# Antibody mutations at the surface of a RelE family toxin

Target, a type II toxin-antitoxin RelE family toxin from Desulfovibrionaceae: MYTIEFTPNARRQLKKAPKDMAVRILAALKQLAEAPYQNTNVKKLVGSDFYRLRVADWRVIYDIYDDKLVITVLEMGHRKEVYR

Starting antibody Fv: VH: QVQLQQSDAELVKPGASVKISCKASGYTFTDLNMHWAKQKPEQGLEWIGYIDPLNGVTKYNEKFKGKATLTADKSSSTAYMQLNSLTSEDSAVYFCKRHNNNHWGQGTTLTVSS VL: DIQMTQSPASLSVSVGETVTITCRASENIREYLAWYQQKQGKSPQLLVYAASKLADGVPSRFSGSGSGTQYSLKINSLQSEDFGSYYCQHLYPNSRTFGGGTRLEIK

Here is the predicted structure of the unmutated complex.
Amino acid sequence: MYTIEFTPNARRQLKKAPKDMAVRILAALKQLAEAPYQNTNVKKLVGSDFYRLRVADWRVIYDIYDDKLVITVLEMGHRKEVYR
Amino acid sequence: QVQLQQSDAELVKPGASVKISCKASGYTFTDLNMHWAKQKPEQGLEWIGYIDPLNGVTKYNEKFKGKATLTADKSSSTAYMQLNSLTSEDSAVYFCKRHNNNHWGQGTTLTVSS
Amino acid sequence: DIQMTQSPASLSVSVGETVTITCRASENIREYLAWYQQKQGKSPQLLVYAASKLADGVPSRFSGSGSGTQYSLKINSLQSEDFGSYYCQHLYPNSRTFGGGTRLEIK
């Protein structure tokens, strides 16, 4: 199973999120970790290497390290603030 | 096992073009972007760009726009880089690299000599 | 564009010493930083991703640190297999730039 890691930037952004939203983001990341390539709420960002997970009007930017079975969350925020 | 096998070394004349291949195996080719990098002898690495093999979308380092053209063939799981209007400054080792993780091609040496 | 300044360019050290290599970015790169090791004649190998996370199989004597614009790779108790070249690379936001490299040589 994949594990979820956060960069310091992403951890600060999660802490700033409304508590209801933070809970939903963590739940969505847990589901993502079970099958990272088969989730329909995922889209590779145009012009980028990174993936976007949609959680309501928030976006979570992450990368995947298959050798370690790790999903690294790089940033998150409201869709108007997270442009990738 | 993930493998990226690059085409053999090339010796070419100034003004010519060359097409370097990178054949992928051991994973689903269209899942991850393929990157290319340049390394001149005794020098550092430069990022050239990448291609999304699923849809052909590319992104280039501005320095290499017009110099490099990236393509991918889904049916053969092969990425290509064409270099145009070659000069001695293009002599280098060129690597393909799958996005993330530790998967690089073995390198292709290009020598541009009159 | 975001520039990466890596230092030192070369370093001559003995086995058992501790080495620190630094990279400075011209802008905040939010921990979008990787470190690579390259042995002569070989492809680069990933050591550190996301500034501080060790890649699979990398010995614990390696560590990455930093945030914002300042990042470091530390090698504790250097081993003979650690000699070679080291590169940082930023990945933020949608471009890639390598640092100039550090050649680590045996004294």
């Amino acid at each position: 199973m994949y594990t979820i890691e956060f960069t310091p930037n992403a951890r600060r952004q999660l802490k700033k999120a409304p508590k209801d939203m933070a809970v939903r983001i963590l739940a969505a990341l847990k589901q993502l970790a079970e099958a990272p390539y088969q989730n329909t709420n995922v889209k590779k960002l145009v012009g980028s290497d990174f993936y976007r997970l949609r959680v309501a009007d928030w976006r979570v930017i992450y990368d995947i390290y298959d050798d370690k079975l790790v999903i690294t969350v790089l940033e998150m925020g409201h869709r108007k603030e997270v442009y990738r | 096992q993930v493998q990226l096998q690059q085409s053999d070394a090339e010796l070419v004349k100034p003004g010519a073009s060359v097409k370097i291949s990178c054949k992928a195996s051991g994973y689903t080719f269209t899942d991850l972007n393929m990157h290319w990098a340049k390394q001149k002898p005794e020098q550092g690495l430069e990022w050239i760009g990448y291609i999304d093999p699923l849809n052909g979308v590319t992104k280039y380092n501005e320095k290499f726009k017009g110099k490099a053209t990236l393509t991918a063939d889904k049916s053969s799981s092969t990425a290509y880089m064409q270099l145009n209007s070659l000069t001695s400054e293009d002599s280098a080792v060129y690597f393909c690299k799958r996005h993330n993780n530790n998967h690089w091609g073995q390198g292709t040496t290009l020598t541009v000599s009159s | 564009d975001i520039q990466m300044t890596q230092s030192p360019a070369s370093l001559s050290v003995s086995v058992g010493e501790t080495v620190t290599i630094t990279c400075r970015a011209s802008e905040n790169i939010r921990e979008y930083l990787a470190w690579y090791q390259q042995k002569q004649g070989k492809s680069p190998q990933l050591l550190v991703y996301a500034a501080s996370k060790l890649a699979d199989g990398v010995p614990s004597r390696f560590s990455g640190s930093g945030s914002g614009t300042q990042y470091s790779l530390k090698i504790n108790s250097l081993q003979s297999e650690d000699f070679g070249s080291y590169y940082c690379q930023h990945l933020y936001p949608n471009s890639r730039t390598f640092g100039g490299g550090t050649r680590l040589e045996i004294k």

The site spans the target's strands, the loop from Val46 to Phe50, and helical turns around Pro8 and Asp67. It offers many acids, including Glu5, Asp49, Asp63 and Glu75, alongside Lys44 and Lys68.

All structures and binding outcomes here are computed, not measured. H: and L: mark the antibody's heavy and light chains, each numbered sequentially; unprefixed residues belong to the target. Each variant is built on the reference, the best design so far, and compared with it.

## 1. H:D31R/L:E31D

In CDR-H1, H:Asp31 hydrogen-bonds to Tyr51 through its backbone. In CDR-L1, L:Glu31 rests on Thr7 and Pro8 and bonds to the Asn9 backbone. Are these mutations expected to increase affinity?

Prediction: Yes, an increase is expected, and this becomes the reference. Both positions keep their contacts, and H:Arg31 also reaches Tyr37. A positive charge may suit this acidic site, though either mutation could be responsible.

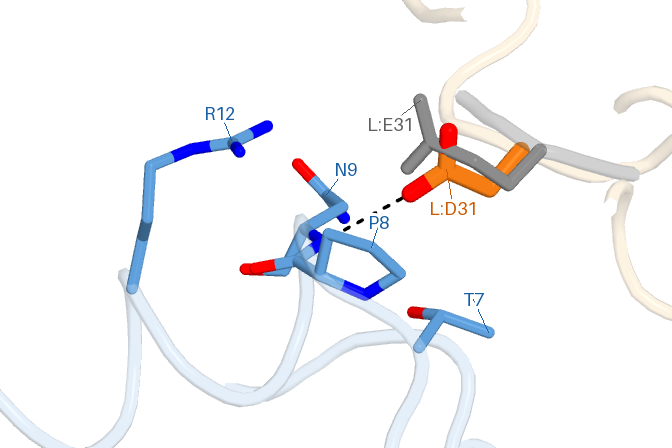
L:E31D beside Thr7, Pro8, Asn9 and Arg12, with the old side chain gray, the new one orange and target residues blue. The close-ups each come from a single predicted structure, whose polar contacts are dashed; some don't hold up in repeat predictions, and the text doesn't count them.

## 2. H:R31I/L:Y32I/L:R96K

H:Arg31 touches Tyr37 and Tyr51. L:Tyr32 in CDR-L1 lies against Phe50 and Leu74 and hydrogen-bonds to Glu75 and Arg84, while L:Arg96 in CDR-L3 pairs with Asp49. Is binding up, down or flat?

Prediction: Far down. H:Ile31 keeps its contacts and L:Lys96 the salt bridge, but L:Ile32 holds only Leu74. Losing the tyrosine's ring and hydroxyl is the likeliest cause.

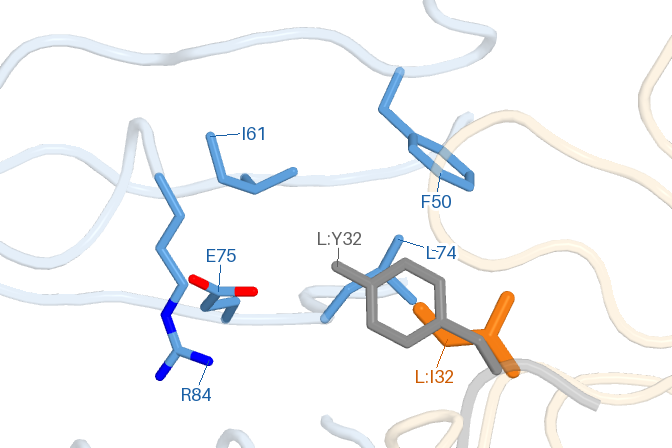
L:Y32I with Phe50, Leu74, Glu75 and Arg84.

## 3. L:R30H/L:D56E

L:Arg30 in CDR-L1 touches Asn9 and forms a salt bridge with Glu75; L:Asp56 in CDR-L2 leans on Lys68. Does this variant retain, exceed or fall short of the reference's binding?

Prediction: It retains it, and the reference stays. Both replacements only graze the target, suggesting that the original contacts contribute little.

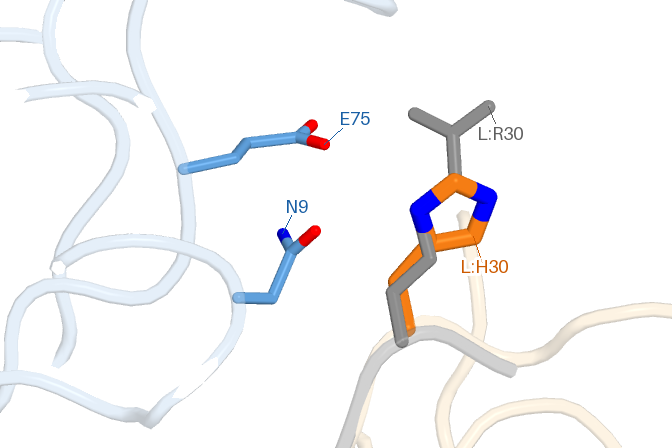
L:R30H near Asn9 and Glu75.

## 4. L:D31G/L:N94Y

L:Asp31 contacts Thr7, Pro8 and Asn9, and L:Asn94 in CDR-L3 hydrogen-bonds to Ser48. Does changing them do anything to binding?

Prediction: Not really, so neither mutation is kept. L:Gly31 loses hold of the target, while L:Tyr94 meets Gly47 and Tyr83, which L:Pro93 now touches too. A loss and a gain may be cancelling.

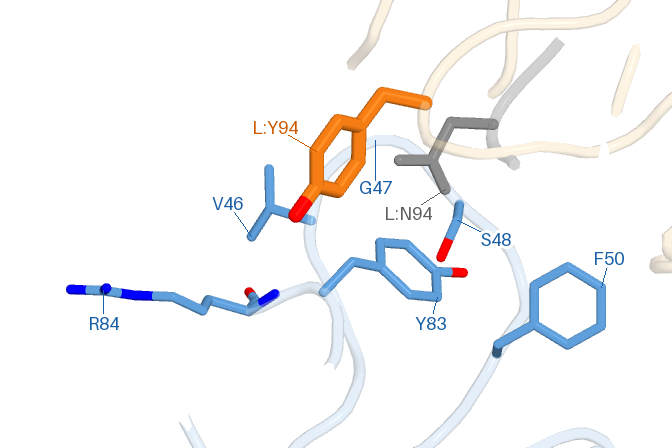
L:N94Y with Gly47, Ser48 and Tyr83.

## 5. H:L32K/L:S52D/L:N94F

H:Leu32 in CDR-H1 skims Lys44, Tyr51 and Asp66, L:Ser52 in CDR-L2 has no lasting contact, and L:Asn94 bonds to Ser48. Good idea or bad idea for binding?

Prediction: Good idea; affinity rises, giving a new reference. H:Lys32 bonds to the Ile64 backbone and pairs with Asp66. L:Asp52 meets Pro8, and L:Phe94 covers Ser48 and Tyr83 as H:Tyr50 leaves Ser48. Charge pairing and added packing could both help.

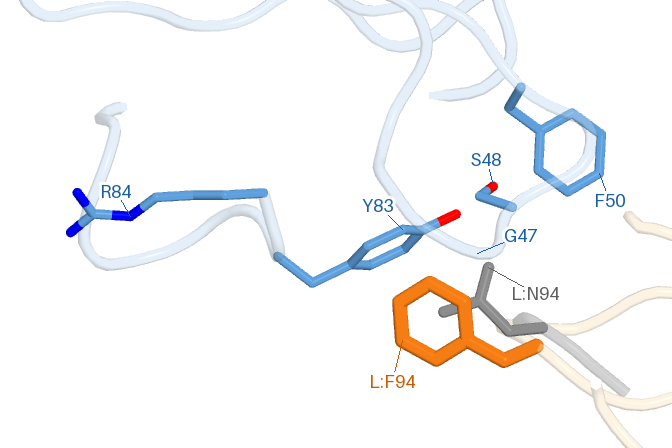
L:N94F with Gly47, Ser48 and Tyr83.

## 6. H:Y50H/L:K53H

H:Tyr50 in CDR-H2 lies over Gly47 and bonds to its backbone. L:Lys53 in CDR-L2 touches Glu5 and bonds to the Phe6 backbone. Is an affinity increase expected from the histidines?

Prediction: No; no change is expected, and the reference stands. H:His50 keeps the Gly47 bond and L:His53 bonds to Glu5, so these polar rings appear to be adequate substitutes.

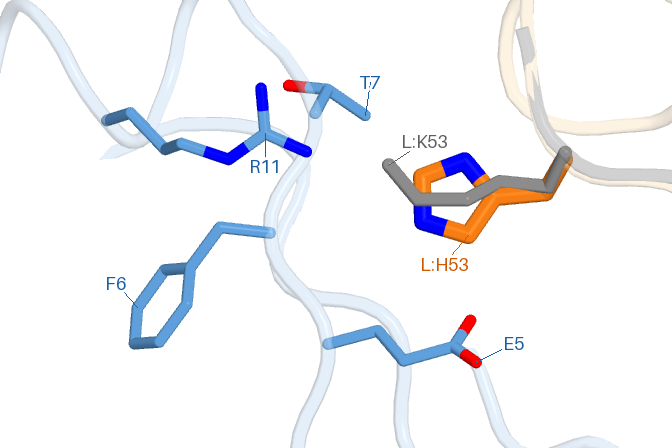
L:K53H beside Glu5 and Phe6.

## 7. H:N100G/H:N101G/L:P93G

In CDR-H3, H:Asn100 bonds to Asp63 and touches Tyr65, and H:Asn101 bonds to Asp67. L:Pro93 in CDR-L3 rests on Tyr83. Up, down or flat?

Prediction: Up, and this becomes the reference. The glycines make little contact, and both the H:Lys32–Asp66 bridge and L:Phe94's contact with Tyr83 disappear, though H:Lys59 and L:Phe94 gain Gly47. The contacts don't explain the improvement; glycine may let the loops settle with less strain.

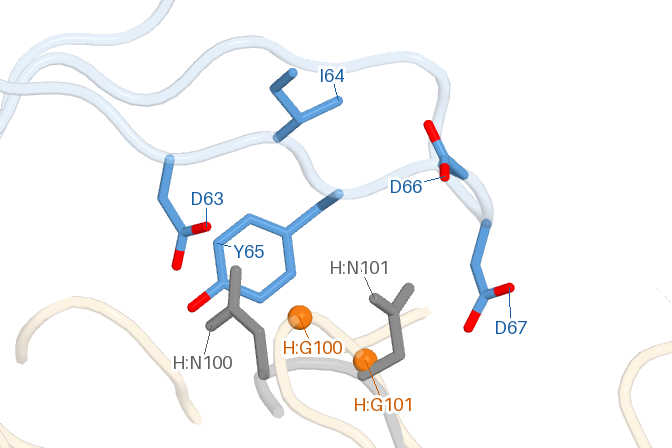
H:N100G/H:N101G alongside Asp63, Tyr65 and Asp67.

## 8. H:K32L/L:R30Q/L:D52K

H:Lys32 bonds to the Ile64 backbone, L:Arg30 pairs with Glu75, and L:Asp52 touches Pro8. Is the reference's binding retained, exceeded or missed?

Prediction: The variant falls short. H:Leu32 makes no stable contact, L:Gln30 turns to Asn9, and L:Lys52 stays on Pro8, while L:Lys53 loses Phe6. Since L:Arg30 was replaceable earlier, losing the lysine or reversing the charge at L:52 seems the likelier cause.

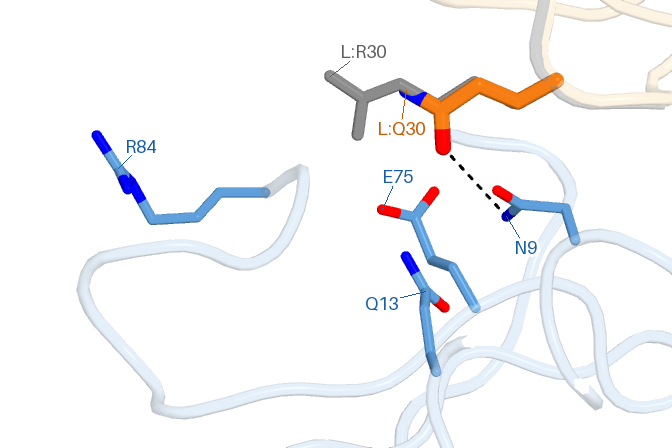
L:R30Q near Asn9 and Glu75.

## 9. L:R30T/L:D31Q/L:Y49E

L:Arg30 pairs with Glu75, and L:Asp31 sits along Thr7 to Asn9. The framework residue L:Tyr49 bonds to Glu5 and Lys68 and lies against Tyr65. Do these mutations affect binding at all?

Prediction: Yes, they weaken it. L:Thr30 and L:Gln31 only brush the target, and L:Glu49 contacts just Tyr65. An acid near Glu5 is plausibly unwelcome, and new heavy-chain salt bridges to Asp63 and Asp66 do not compensate.

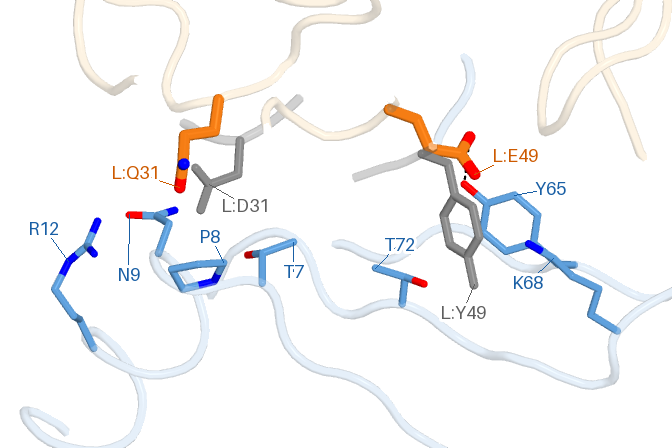
L:Y49E/L:D31Q with Pro8, Asn9, Tyr65 and Lys68.

## 10. H:N33K/H:H103Q

H:Asn33 in CDR-H1 bonds to Lys44, Asp49 and the Ser48 backbone; H:His103 in CDR-H3 bonds to Asp67. Is this a good or bad idea for binding?

Prediction: Bad idea; binding drops. H:Gln103 keeps the Asp67 bond, while H:Lys33 bonds to the Leu45 and Ser48 backbones instead of the charged side chains. A long cation may crowd this spot or repel Lys44.

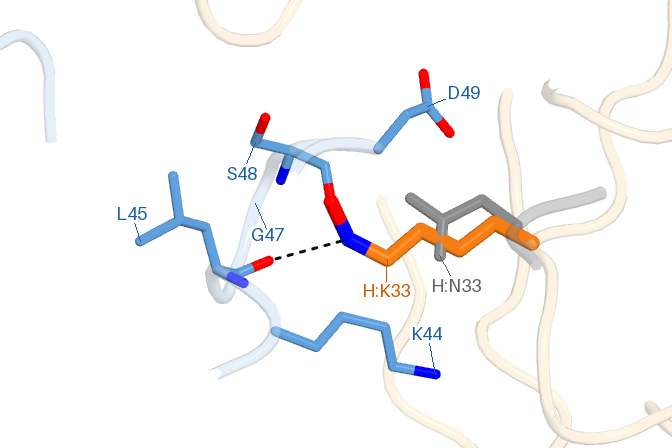
H:N33K with Lys44, Leu45, Ser48 and Asp49.

## 11. H:D52N/H:K59L/L:K53I

In CDR-H2, H:Asp52 forms a salt bridge with Lys44 and H:Lys59 touches Gly47. L:Lys53 contacts Glu5 and Phe6. Should affinity increase?

Prediction: No; a large decrease is expected. All the replacements make only glancing contact, and L:Tyr49 no longer leans on Lys68. Removing charges that complement Lys44 and Glu5 probably hurts, though their shares cannot be separated.

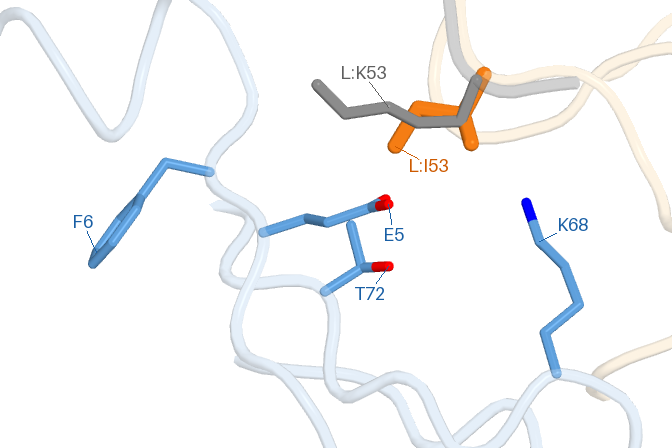
L:K53I near Glu5, Phe6, Lys68 and Thr72.

## 12. H:G100N/L:D52S/L:R96Y

H:Gly100 hovers near Ile64 to Asp66, L:Asp52 touches Pro8, and L:Arg96 pairs with Asp49. Does binding go up, go down or stay flat?

Prediction: Down. H:Asn100 bonds to Asp63 and the Ile64 backbone, and L:Tyr96 to Asp49. However, L:Ser52 scarcely reaches Pro8, and L:Phe94 leaves Gly47 and Ser48. The added hydrogen bonds may not repay the lost packing or loop freedom.

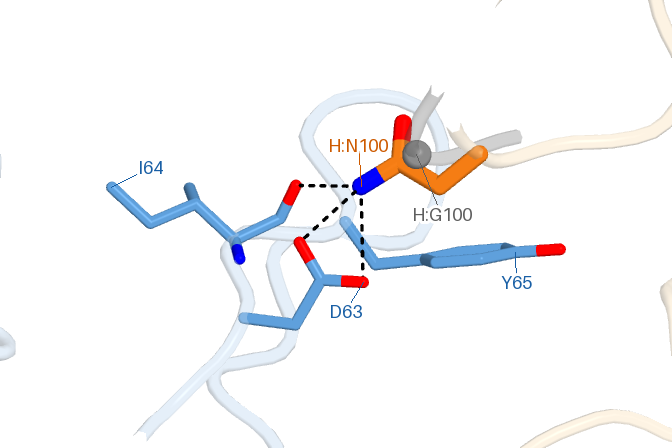
H:G100N beside Asp63, Ile64 and Tyr65.

## 13. H:Y50K/L:D56N/L:R96Y

H:Tyr50 holds Gly47, L:Asp56 leans on Lys68, and L:Arg96 pairs with Asp49. Does the variant match, exceed or trail the reference's binding?

Prediction: It matches it and is not kept. L:Asn56 stays on Lys68, and L:Tyr96 hydrogen-bonds to Asp49. H:Lys50 keeps the Gly47 bond and forms its own bridge to Asp49, perhaps replacing the arginine's charge from the other chain.

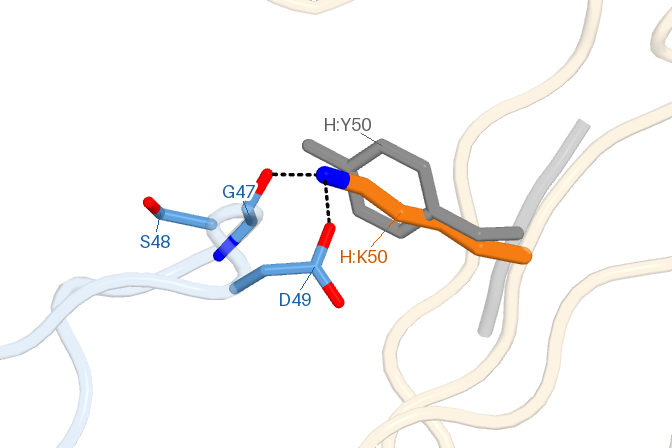
H:Y50K with Gly47, Ser48 and Asp49.

## 14. H:N33G/L:R30G/L:D56S

H:Asn33 bonds to Lys44, Ser48 and Asp49, L:Arg30 pairs with Glu75, and L:Asp56 touches Lys68. Does shrinking them do anything to binding?

Prediction: Not really, and the reference remains. Their contacts largely vanish, while H:His35 settles against Asp49. This suggests that the earlier trouble with H:Lys33 would lie in its bulk or charge, more than in the missing asparagine.

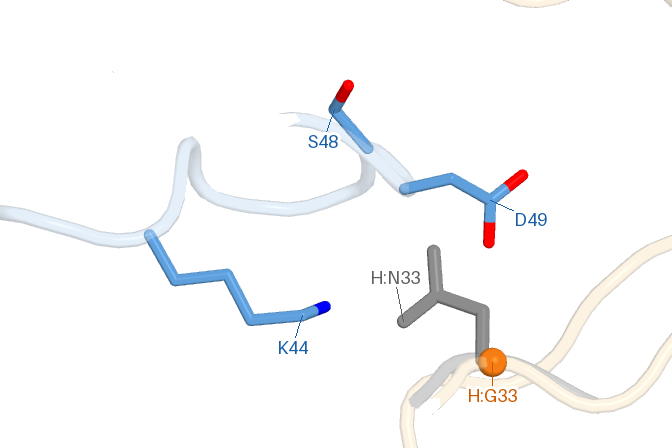
H:N33G near Lys44, Ser48 and Asp49.

## 15. H:K32R/L:L54T

H:Lys32 bonds to the Ile64 backbone, and L:Leu54 in CDR-L2 bonds to Lys68 through its own backbone. Good idea or bad for binding?

Prediction: Neither; binding holds steady, so the reference does too. Both bonds survive, and H:Arg32 adds a bond to Tyr37 and bridges to Asp63 and Asp66. The cost of stripping water from these charges may offset the gain.

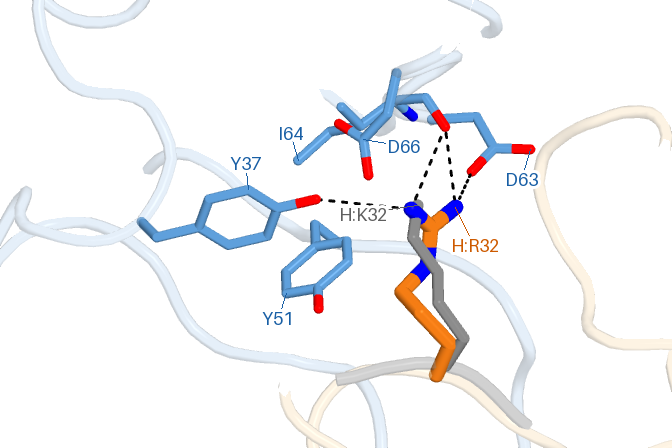
H:K32R with Tyr37, Asp63, Ile64 and Asp66.

## 16. H:R98F/L:D52Y/L:L54P

H:Arg98, at the base of CDR-H3, grazes Asp66. L:Asp52 touches Pro8, and L:Leu54's backbone bonds to Lys68. Is higher affinity expected?

Prediction: No; a decrease is expected. H:Phe98 finds no firm contact. L:Tyr52 and L:Pro54 keep their partners, but L:Lys53 loses Phe6 and L:Phe94 loses Gly47 and Ser48. Altered loop shapes or the lost positive charge could be responsible.

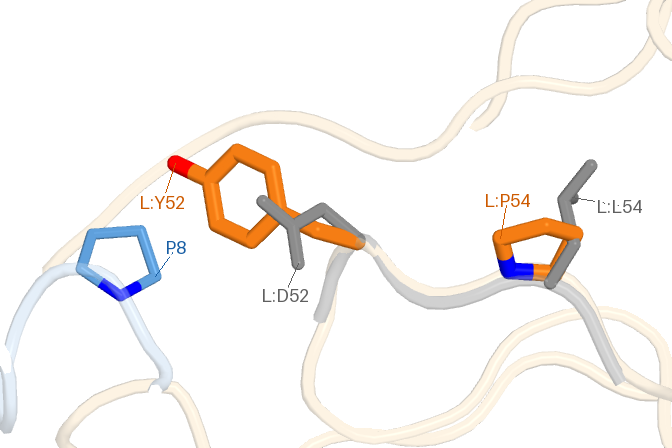
L:D52Y/L:L54P with Pro8.

## What does this target want from a binder?

The best design is variant 7, which carries H:D31R/H:L32K/H:N100G/H:N101G/L:E31D/L:S52D/L:P93G/L:N94F. It is predicted to bind far better than the start, with a confidently modelled interface.

Its sequence: VH: QVQLQQSDAELVKPGASVKISCKASGYTFTRKNMHWAKQKPEQGLEWIGYIDPLNGVTKYNEKFKGKATLTADKSSSTAYMQLNSLTSEDSAVYFCKRHGGNHWGQGTTLTVSS VL: DIQMTQSPASLSVSVGETVTITCRASENIRDYLAWYQQKQGKSPQLLVYAADKLADGVPSRFSGSGSGTQYSLKINSLQSEDFGSYYCQHLYGFSRTFGGGTRLEIK

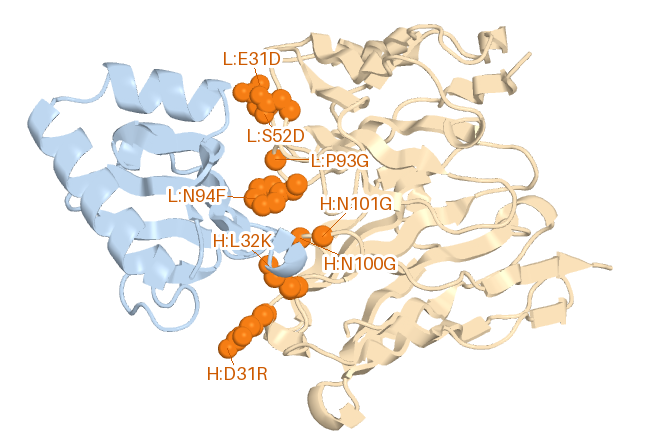
The whole final complex, with the target pale blue, the binder pale orange and side chains that differ from the start as orange spheres.

Because mutations came in groups, each position's role is an inference. The predictions favor tyrosines that both pack and hydrogen-bond: L:32 against Phe50, Leu74 and Glu75, and L:49 among Glu5, Tyr65 and Lys68. They also favor matched polarity, with an acid at H:52 facing Lys44, lysine or arginine at H:32 near Ile64, lysine or histidine at L:53 beside Glu5, and a cation for Asp49 from L:96 or H:50.

The best design also has arginine at H:31 against Tyr37, phenylalanine at L:94 over Gly47 and Ser48, aspartates at L:31 and L:52 by Pro8, and glycines at H:100, H:101 and L:93. L:30 and L:56 appear tolerant.

The predictions argue against replacing those tyrosines, putting lysine at H:33, or stripping the charges from H:52, H:59 and L:53 together. Extra hydrogen bonds and salt bridges alone are no assurance of better predicted binding.